Editing an antibody against a VapC toxin

A lone tryptophan, set in a helix, stands out among the mostly charged and polar residues of this site on a cyanobacterial VapC family toxin, part of a type II toxin-antitoxin system. Nobody measured binding here, and every structure and outcome below came from computational prediction.

The target sequence: MNVYVVDTHALAWFIGEDSRLSLQAEKILKGGELGTTQVLVPTLVLAEITHLVQKKRINVGIETVIERIDQSNGFTIIAFDFPILKAMLELPDCWDIHDRIIAATSLYYQAVLITRDNILRSYKNLNTIWD

The starting antibody Fv: VH: EVQLQESGPGLVKPSQSLSLTCTVTGYSITGRADWNWLRQLPGNKLEWMGYINYSGGTNYNPSLKRRISITRDTSKNQFFLQLNSVTTEDTATYYCARITSEGGGGMDYWGQGTSVTVSS VL: DIQMTQTTSSLSASLGDRVTISCRASQDINNYLNWYQQKPDGTVKLLIYYATSLASGVPSRFSGSGSGTDYSLTISNLDQDDIATYFCQQDLYYPFTFGGGTKLEIK

Folding the sequences together gives this model.
């Protein structure tokens, strides 16, 4: 079974039932809730959701996100730690810092990153999925 | 052949409520989509008003959130706009539109638009 | 709210021309940018989503480009059916916001 890492918008769209989430991404994330797939949730992703909710930029509450993760068999929260930082330093330093951290998490765990972001999806050393 | 069509009164008096219906054919509104209302104010000013998603959750433009309500009737395959306490500044052409992942998150089908004038 | 600016409100061109319409966001929108065509009768079509992807049924003479805060729509080999007002729209953050439109006319 593949291990996945979810980015901020994919997770927020999943919890908020936003139709912009692709069918493939939704299938993978539903598997995370059911425990049939393993989905890693970076703490940076949760921090970004909290910030976006405070700015009223997304229509999903952080308490709802945490509750869904806690009740799910396949979601695992992953901290940004030194090994991931070291992986981040190998990524292009012109990237947005949030993207570097999320991509580094995916590389460190040899995971497939669930993202729509063109920059991340075009990077040859990063395994990504959206459609 | 997905089609959206707006209907409702073209004239509303100030301080009253504006009520519009979007009738959807060729796609179930409980299918995986967000069902949007937009309006075009004078000067080509397009404004997103909000949506109701396929599970019934809503999201509104903060500029309207105390006056707007979007609801649906899944048995009639319709969704509705209600805008309370209207003023002449609410005079616009109103559109309904669909968002799906098949359209890449863009509004891939729009109604033809319905003109609403707020006047005494 | 993210402001979307289309500095050119009106553009005149001849049949067969190549035209470029610009759109600027008030902050980085990470390619979450859509383009719409509004015909004179008011009907609206999605042309481009996610900055560069062609919507279903849209001719390949339409193309989108750009990144960050600066985006463009290019129409090659302009034809009579392309006479319309063109809007950009960001869908990264709520509320979704539109540019002011660029009306394309024939000389």
């Amino acid at each position: 079974m593949n291990v996945y890492v979810v980015d901020t918008h994919a997770l927020a769209w999943f919890i908020g039932e936003d139709s912009r989430l692709s069918l493939q991404a939704e299938k993978i994330l539903k598997g995370g809730e059911l425990g049939t797939t393993q989905v890693l949730v970076p703490t940076l992703v949760l921090a970004e959701i909290t910030h976006l909710v405070q700015k009223k930029r997304i229509n999903v509450g952080i308490e709802t996100v945490i509750e869904r993760i806690d009740q799910s068999n396949g979601f695992t929260i992953i901290a940004f730690d030194f090994p991931i930082l070291k992986a981040m330093l190998e990524l292009p330093d012109c990237w947005d810092i949030h993207d570097r951290i999320i991509a580094a998490t995916s590389l460190y765990y040899q995971a497939v990153l669930i993202t729509r972001d063109n920059i991340l999806r075009s990077y040859k050393n990063l395994n990504t999925i959206w459609d | 052949e997905v089609q959206l069509q707006e209907s409702g009164p073209g004239l509303v008096k100030p301080s009253q409520s504006l009520s519009l219906t979007c009738t959807v054919t060729g796609y179930s509104i409980t299918g995986r989509a967000d069902w949007n209302w937009l309006r075009q104010l004078p000067g080509n000013k397009l404004e997103w008003m909000g949506y109701i998603n396929y599970s019934g959750g809503t999201n509104y433009n903060p500029s309207l959130k105390r006056r707007i309500s979007i609801t649906r009737d899944t048995s009639k395959n319709q969704f509705f706009l209600q805008l309370n306490s209207v003023t002449t500044e609410d005079t616009a052409t109103y559109y309904c539109a669909r968002i799906t992942s098949e359209g890449g998150g863009g509004m891939d089908y729009w109604g033809q638009g319905t003109s609403v004038t707020v006047s005494s | 709210d993210i402001q979307m600016t289309q500095t050119t409100s009106s553009l005149s061109a001849s049949l067969g021309d190549r035209v470029t319409i610009s759109c600027r966001a008030s902050q980085d929108i990470n390619n979450y940018l859509n383009w719409y065509q509004q015909k004179p009768d008011g009907t609206v079509k999605l042309l481009i989503y996610y900055a560069t992807s062609l919507a279903s049924g849209v001719p390949s003479r339409f193309s989108g480009s750009g990144s960050g805060t600066d985006y463009s729509l290019t129409i090659s080999n302009l034809d009579q059916d392309d006479i319309a007002t063109y809007f950009c729209q960001q869908d990264l953050y709520y509320p979704f916001t539109f540019g002011g439109g660029t009306k394309l006319e024939i000389k």

Binder residues carry H: for the heavy chain or L: for the light chain, numbered sequentially along each, while target residues have no prefix. Each mutant was built on the best design so far, the incumbent, and compared with it. The first incumbent was the starting Fv, which could not be placed reliably on the toxin.

1. The first mutant combined H:S101T in CDR-H3, L:Y32D in CDR-L1 and L:Y50E in CDR-L2, none of which had known contacts. The set was predicted to be damaging and was dropped. It had traded two aromatic rings for acids, but with the pose still uncertain, no structural reason could be given.

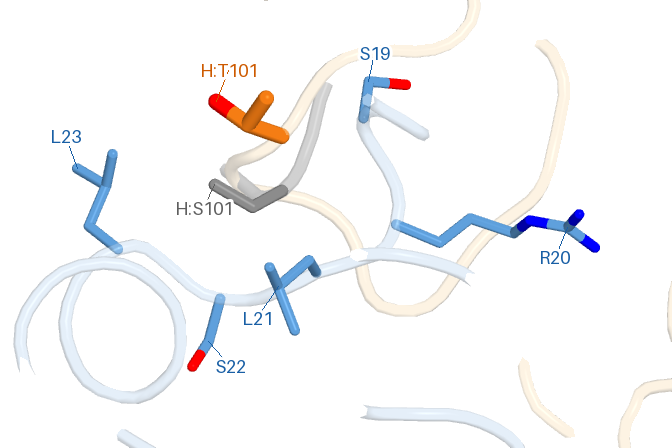
H:S101T near target S19, R20 and S22, with the old side chain gray, the new one orange and target residues blue. In every panel, a dashed line is a polar contact in that particular model; the text follows the consensus of the predictions, so the two can differ.

2. L:T52Y put a large ring in place of a small CDR-L2 threonine with no established partner. It was predicted to be tolerated, with no real gain. The Fv still lacked a dependable pose, and the incumbent stayed.

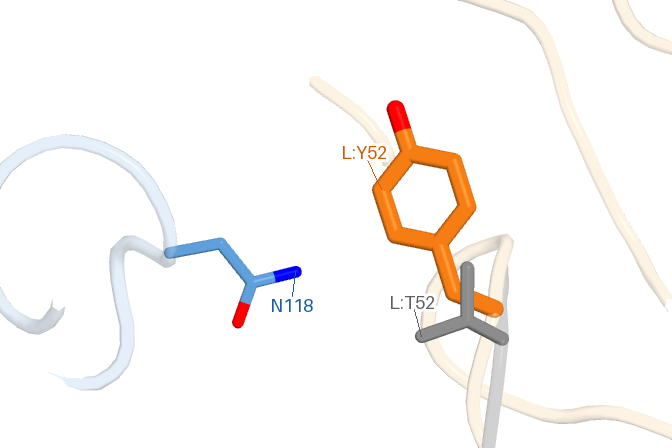
L:T52Y with target N118.

3. H:G105W replaced a CDR-H3 glycine, also without known contacts. This edit was expected to hurt and was discarded. Tryptophan may have crowded or stiffened the glycine-rich loop, though there was no trustworthy pose to check.

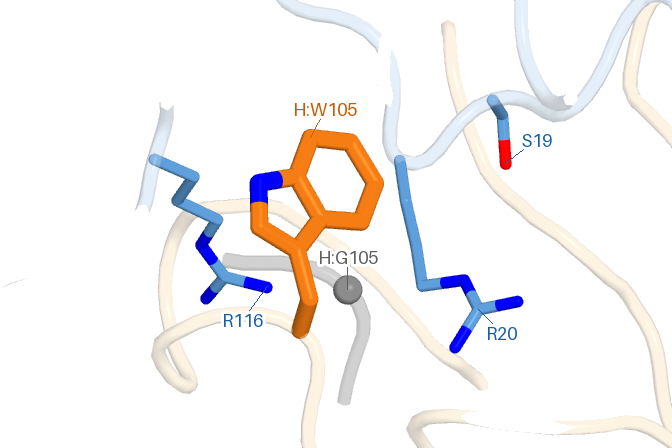
H:G105W with target S19, R20 and R116.

4. L:Y32F removed the hydroxyl from the CDR-L1 tyrosine, whose partners were still undefined. The edit was predicted to be advantageous and became part of the incumbent. A credible pose emerged, with L:F32 resting against target H9 and W13. A purely nonpolar ring probably suited these aromatic neighbors better than one with a hydroxyl to satisfy.

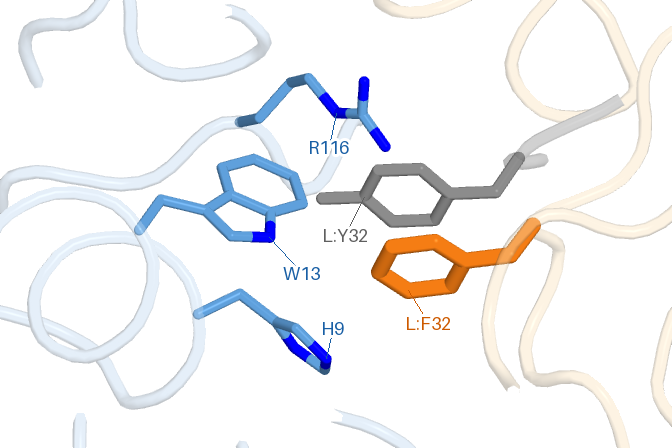
L:Y32F with target H9, W13 and R116.

5. H:R32H and H:A33V in CDR-H1 came with L:Y94S in CDR-L3. H:R32 had formed a salt bridge with E26, leaned on L23 and hydrogen-bonded to the L21 backbone, while the H:A33 backbone bonded to S19. L:Y94 had hydrogen-bonded to D18 and R20, paired backbones with K56 and lain against R57 and I58. The mutant was expected to be a weaker binder and was rejected. The pose became uncertain again, plausibly because two well-connected side chains were shortened at once, though the blame could not be divided.

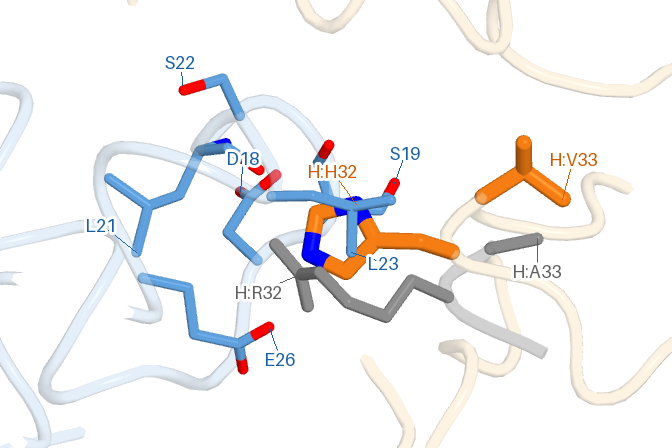
H:R32H and H:A33V with target S19, L21, L23 and E26.

6. L:L92D changed a CDR-L3 leucine that had rested against R57. It was predicted to improve binding greatly and was carried forward. The aspartate formed a salt bridge with R57, so the gain likely came from offering the arginine an opposite charge where it had met only hydrocarbon.

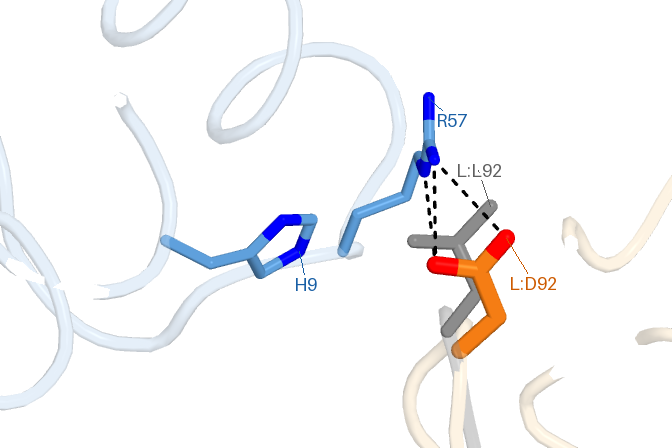
L:L92D with target H9 and R57.

7. Next door, L:Y93F took the hydroxyl off a ring lying against K55 and R57. The edit was predicted to impair binding, and the incumbent kept its tyrosine. Phenylalanine touched the same residues, so the contacts did not explain the loss.

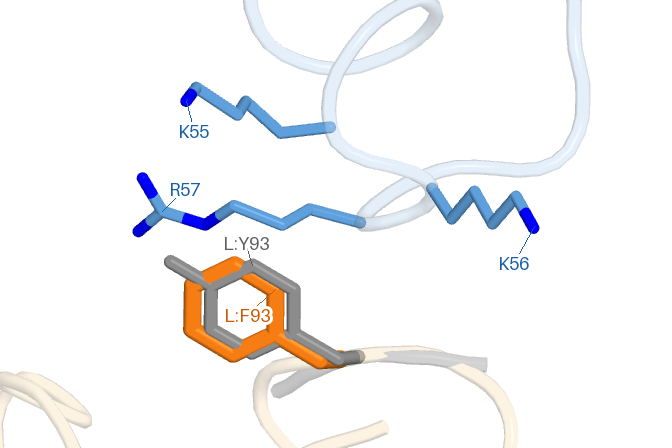
L:Y93F with target K55, K56 and R57.

8. Three tryptophans arrived together: H:S101W, L:F32W and L:D92W. The old residues had, respectively, paired backbones with S19, sat against H9 and W13, and formed the salt bridge with R57. The mutant was expected to be a much weaker binder and was abandoned. The pose shifted, with H:W101 against S19 and R20, L:W32 against W13, R20 and R116, and L:W92 against H9 and W13 while its backbone bonded to R20. The R57 salt bridge disappeared and CDR-H1 lost contacts with D18, S19 and E26. The added bulk seemed to displace more useful interactions than it created.

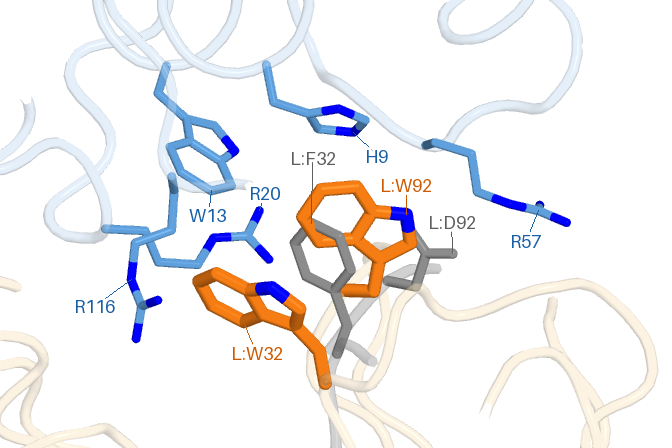
L:F32W and L:D92W with target H9, W13, R20, R57 and R116.

9. H:D34N in CDR-H1 and H:N59Y in CDR-H2 were joined by a second try of L:Y93F. H:D34 had hydrogen-bonded to S19 but sat close to the like charge of D18. H:N59 had only grazed target N59, and L:Y93 had lain against K55 and R57. The combination was expected to help, and all three edits entered the incumbent. H:N34 kept hydrogen bonding to S19 and now bonded to D18 too, H:Y59 settled against target N59, and L:F93 retained the tyrosine's partners. Nearby, H:N53 and H:I99 gained hydrogen bonds to G16 and S19, while H:R32 and H:A33 lost theirs to D18 and S19. Relief of charge repulsion was a plausible cause, but neither heavy-chain edit was tested alone.

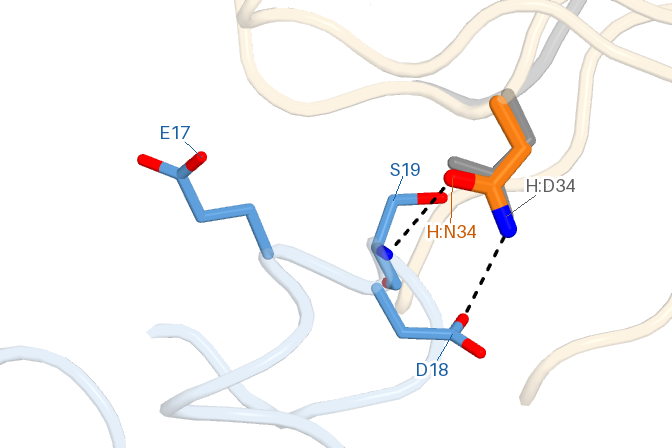
H:D34N with target E17, D18 and S19.

10. L:D92L restored the original leucine in place of the aspartate paired with R57. The reversal was predicted to be damaging, so the aspartate stayed. Leucine merely brushed H9 and R57, which supported the idea that the salt bridge gave this position its value.

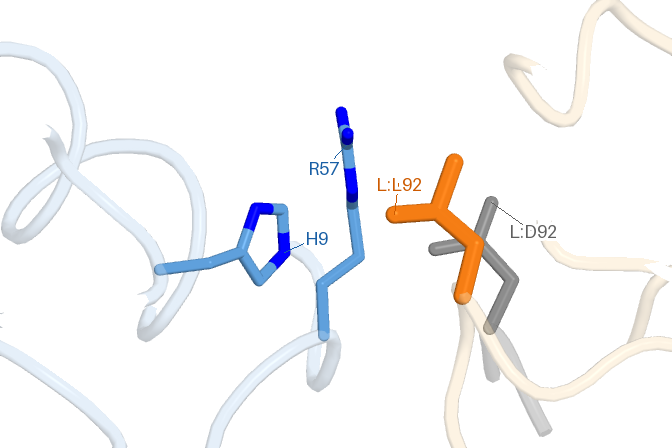
L:D92L with target H9 and R57.

11. L:F96Q replaced a CDR-L3 ring that had pressed against R20. It was expected to hurt and was not kept. Glutamine found no lasting partner on the target, and a new hydrogen bond from L:D92 to H9 did not compensate. The arginine probably favored a flat aromatic face to lie on.

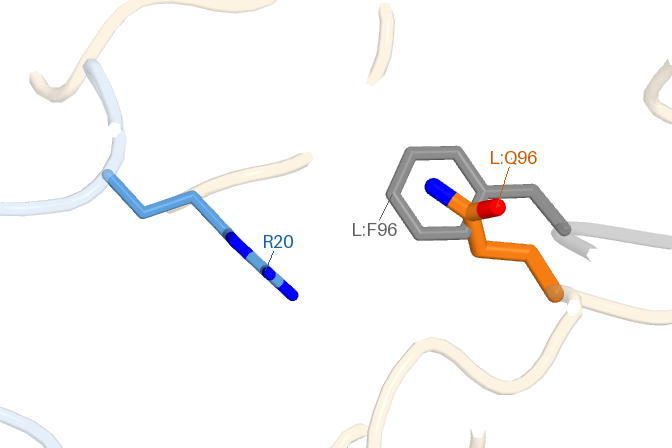
L:F96Q with target R20.

12. H:A33S altered a residue in slight contact with S19, and L:F93I changed the ring against K55 and R57. The pair was predicted to impair binding severely and was discarded. H:S33 remained marginal, while L:I93 touched K56 and R57 but no longer K55. A branched side chain may have covered these long basic residues poorly, although the small change in contacts hardly explained so large a drop, and neither edit was isolated.

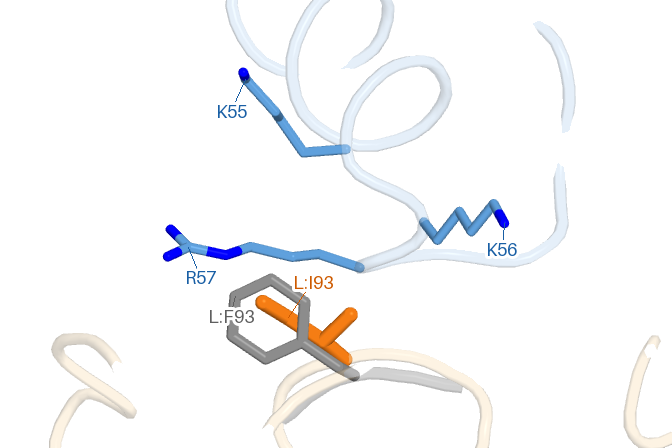
L:F93I with target K55, K56 and R57.

13. H:Y54K in CDR-H2 was paired with L:F96I. The tyrosine had rested on E17 and S19 and hydrogen-bonded to E26, and the phenylalanine had supported R20. This mutant was expected to be a weaker binder, leaving the incumbent in place. H:K54 made a salt bridge with E26, but contacts around S19 were reshuffled and H:R32 no longer lay against E26. L:I96 lost steady contact with the target, as glutamine had, making the missing ring there a reasonable suspect.

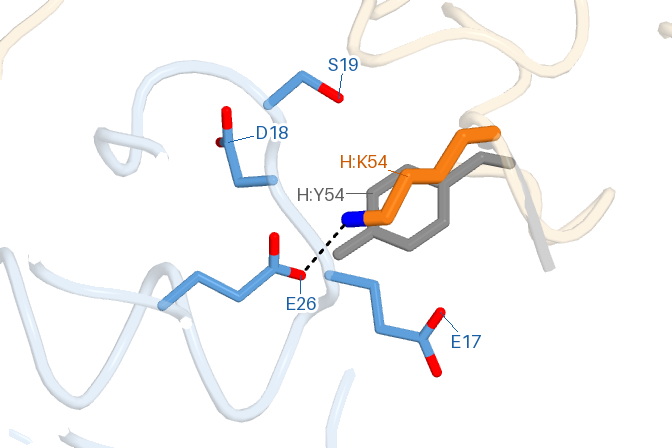
H:Y54K with target E17, S19 and E26.

14. H:S55G removed a CDR-H2 side chain that had hydrogen-bonded to E17, while H:T100S trimmed a CDR-H3 residue at the fringe of S19. Together they were predicted to be advantageous, and both were adopted. H:G55 and H:S100 made only faint contact with E17 and S19, but H:N53 now nestled against E17. Glycine may have let the loop settle more comfortably, though the contacts left the cause unclear.

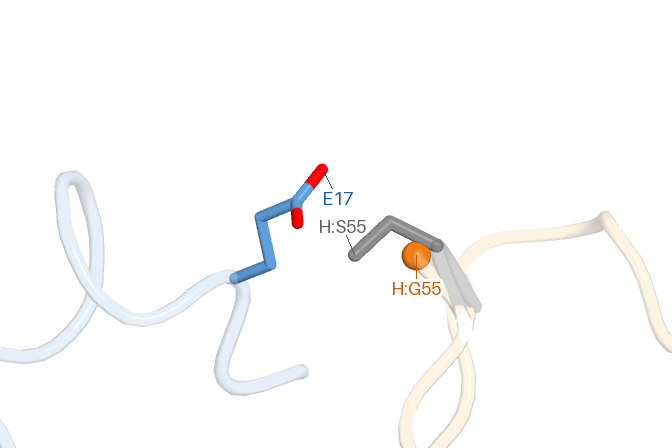
H:S55G with target E17.

15. H:Y54N replaced the tyrosine touching E17, S19 and E26, and H:I99V shortened a CDR-H3 residue whose backbone bonded to S19. The pair was predicted to be tolerated but no better, so the incumbent stood. H:V99 kept the backbone bond, which needs no particular side chain. H:N54 only skimmed E17 and H:N53 lost its contact there, while L:Y94 gained a hydrogen bond to target N59. The ring at H:54 appeared dispensable in this setting.

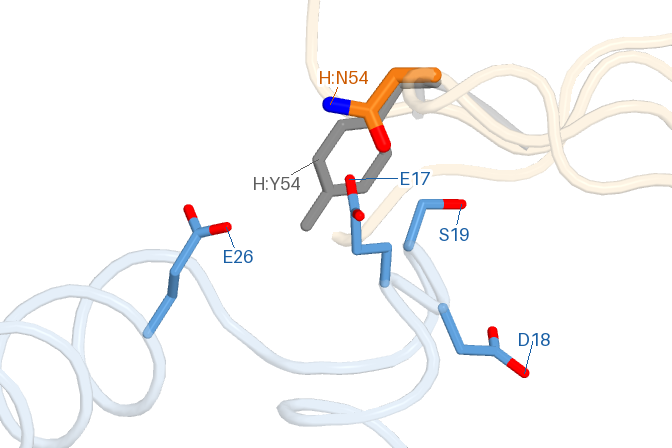
H:Y54N with target E17, S19 and E26.

The best design overall was mutant 14, carrying H:D34N, H:S55G, H:N59Y, H:T100S, L:Y32F, L:L92D and L:Y93F. It had a confidently modelled interface and was expected to be a much stronger binder than the start.

Its sequence: VH: EVQLQESGPGLVKPSQSLSLTCTVTGYSITGRANWNWLRQLPGNKLEWMGYINYGGGTYYNPSLKRRISITRDTSKNQFFLQLNSVTTEDTATYYCARISSEGGGGMDYWGQGTSVTVSS VL: DIQMTQTTSSLSASLGDRVTISCRASQDINNFLNWYQQKPDGTVKLLIYYATSLASGVPSRFSGSGSGTDYSLTISNLDQDDIATYFCQQDDFYPFTFGGGTKLEIK

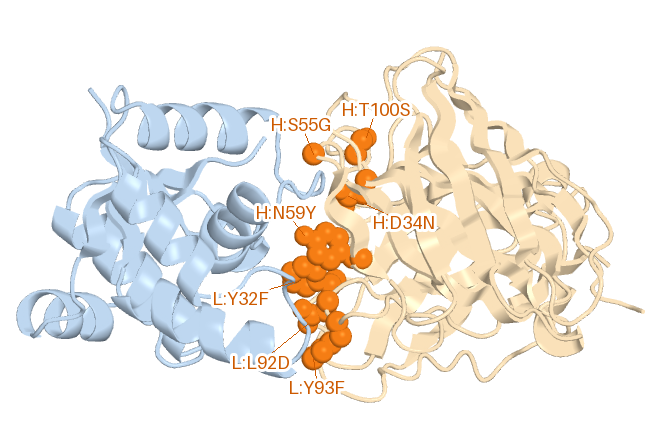
The final complex, with the target pale blue, the binder pale orange and side chains that differ from the start as orange spheres.

The predictions most clearly favored three light-chain features: an acid at L:92 to pair with R57, phenylalanine at L:32 against H9 and W13, and an aromatic ring at L:96 against R20. With less direct support, they favored a ring at L:93 beside K55 and R57, and tyrosine at L:94 linking D18 and R20 to the stretch from K56 to N59.

On the heavy chain, the favored design had arginine at H:32 for E26, a neutral hydrogen-bonding side chain at H:34 for D18 and S19, tyrosine at H:59 and small residues at H:55 and H:100, all tested only in combination. The backbones of H:I99 and H:S101 also held S19. The predictions argued against an acid next to D18, losing the R57 salt bridge, stripping the rings from CDR-L3, and crowding the central loops with tryptophan.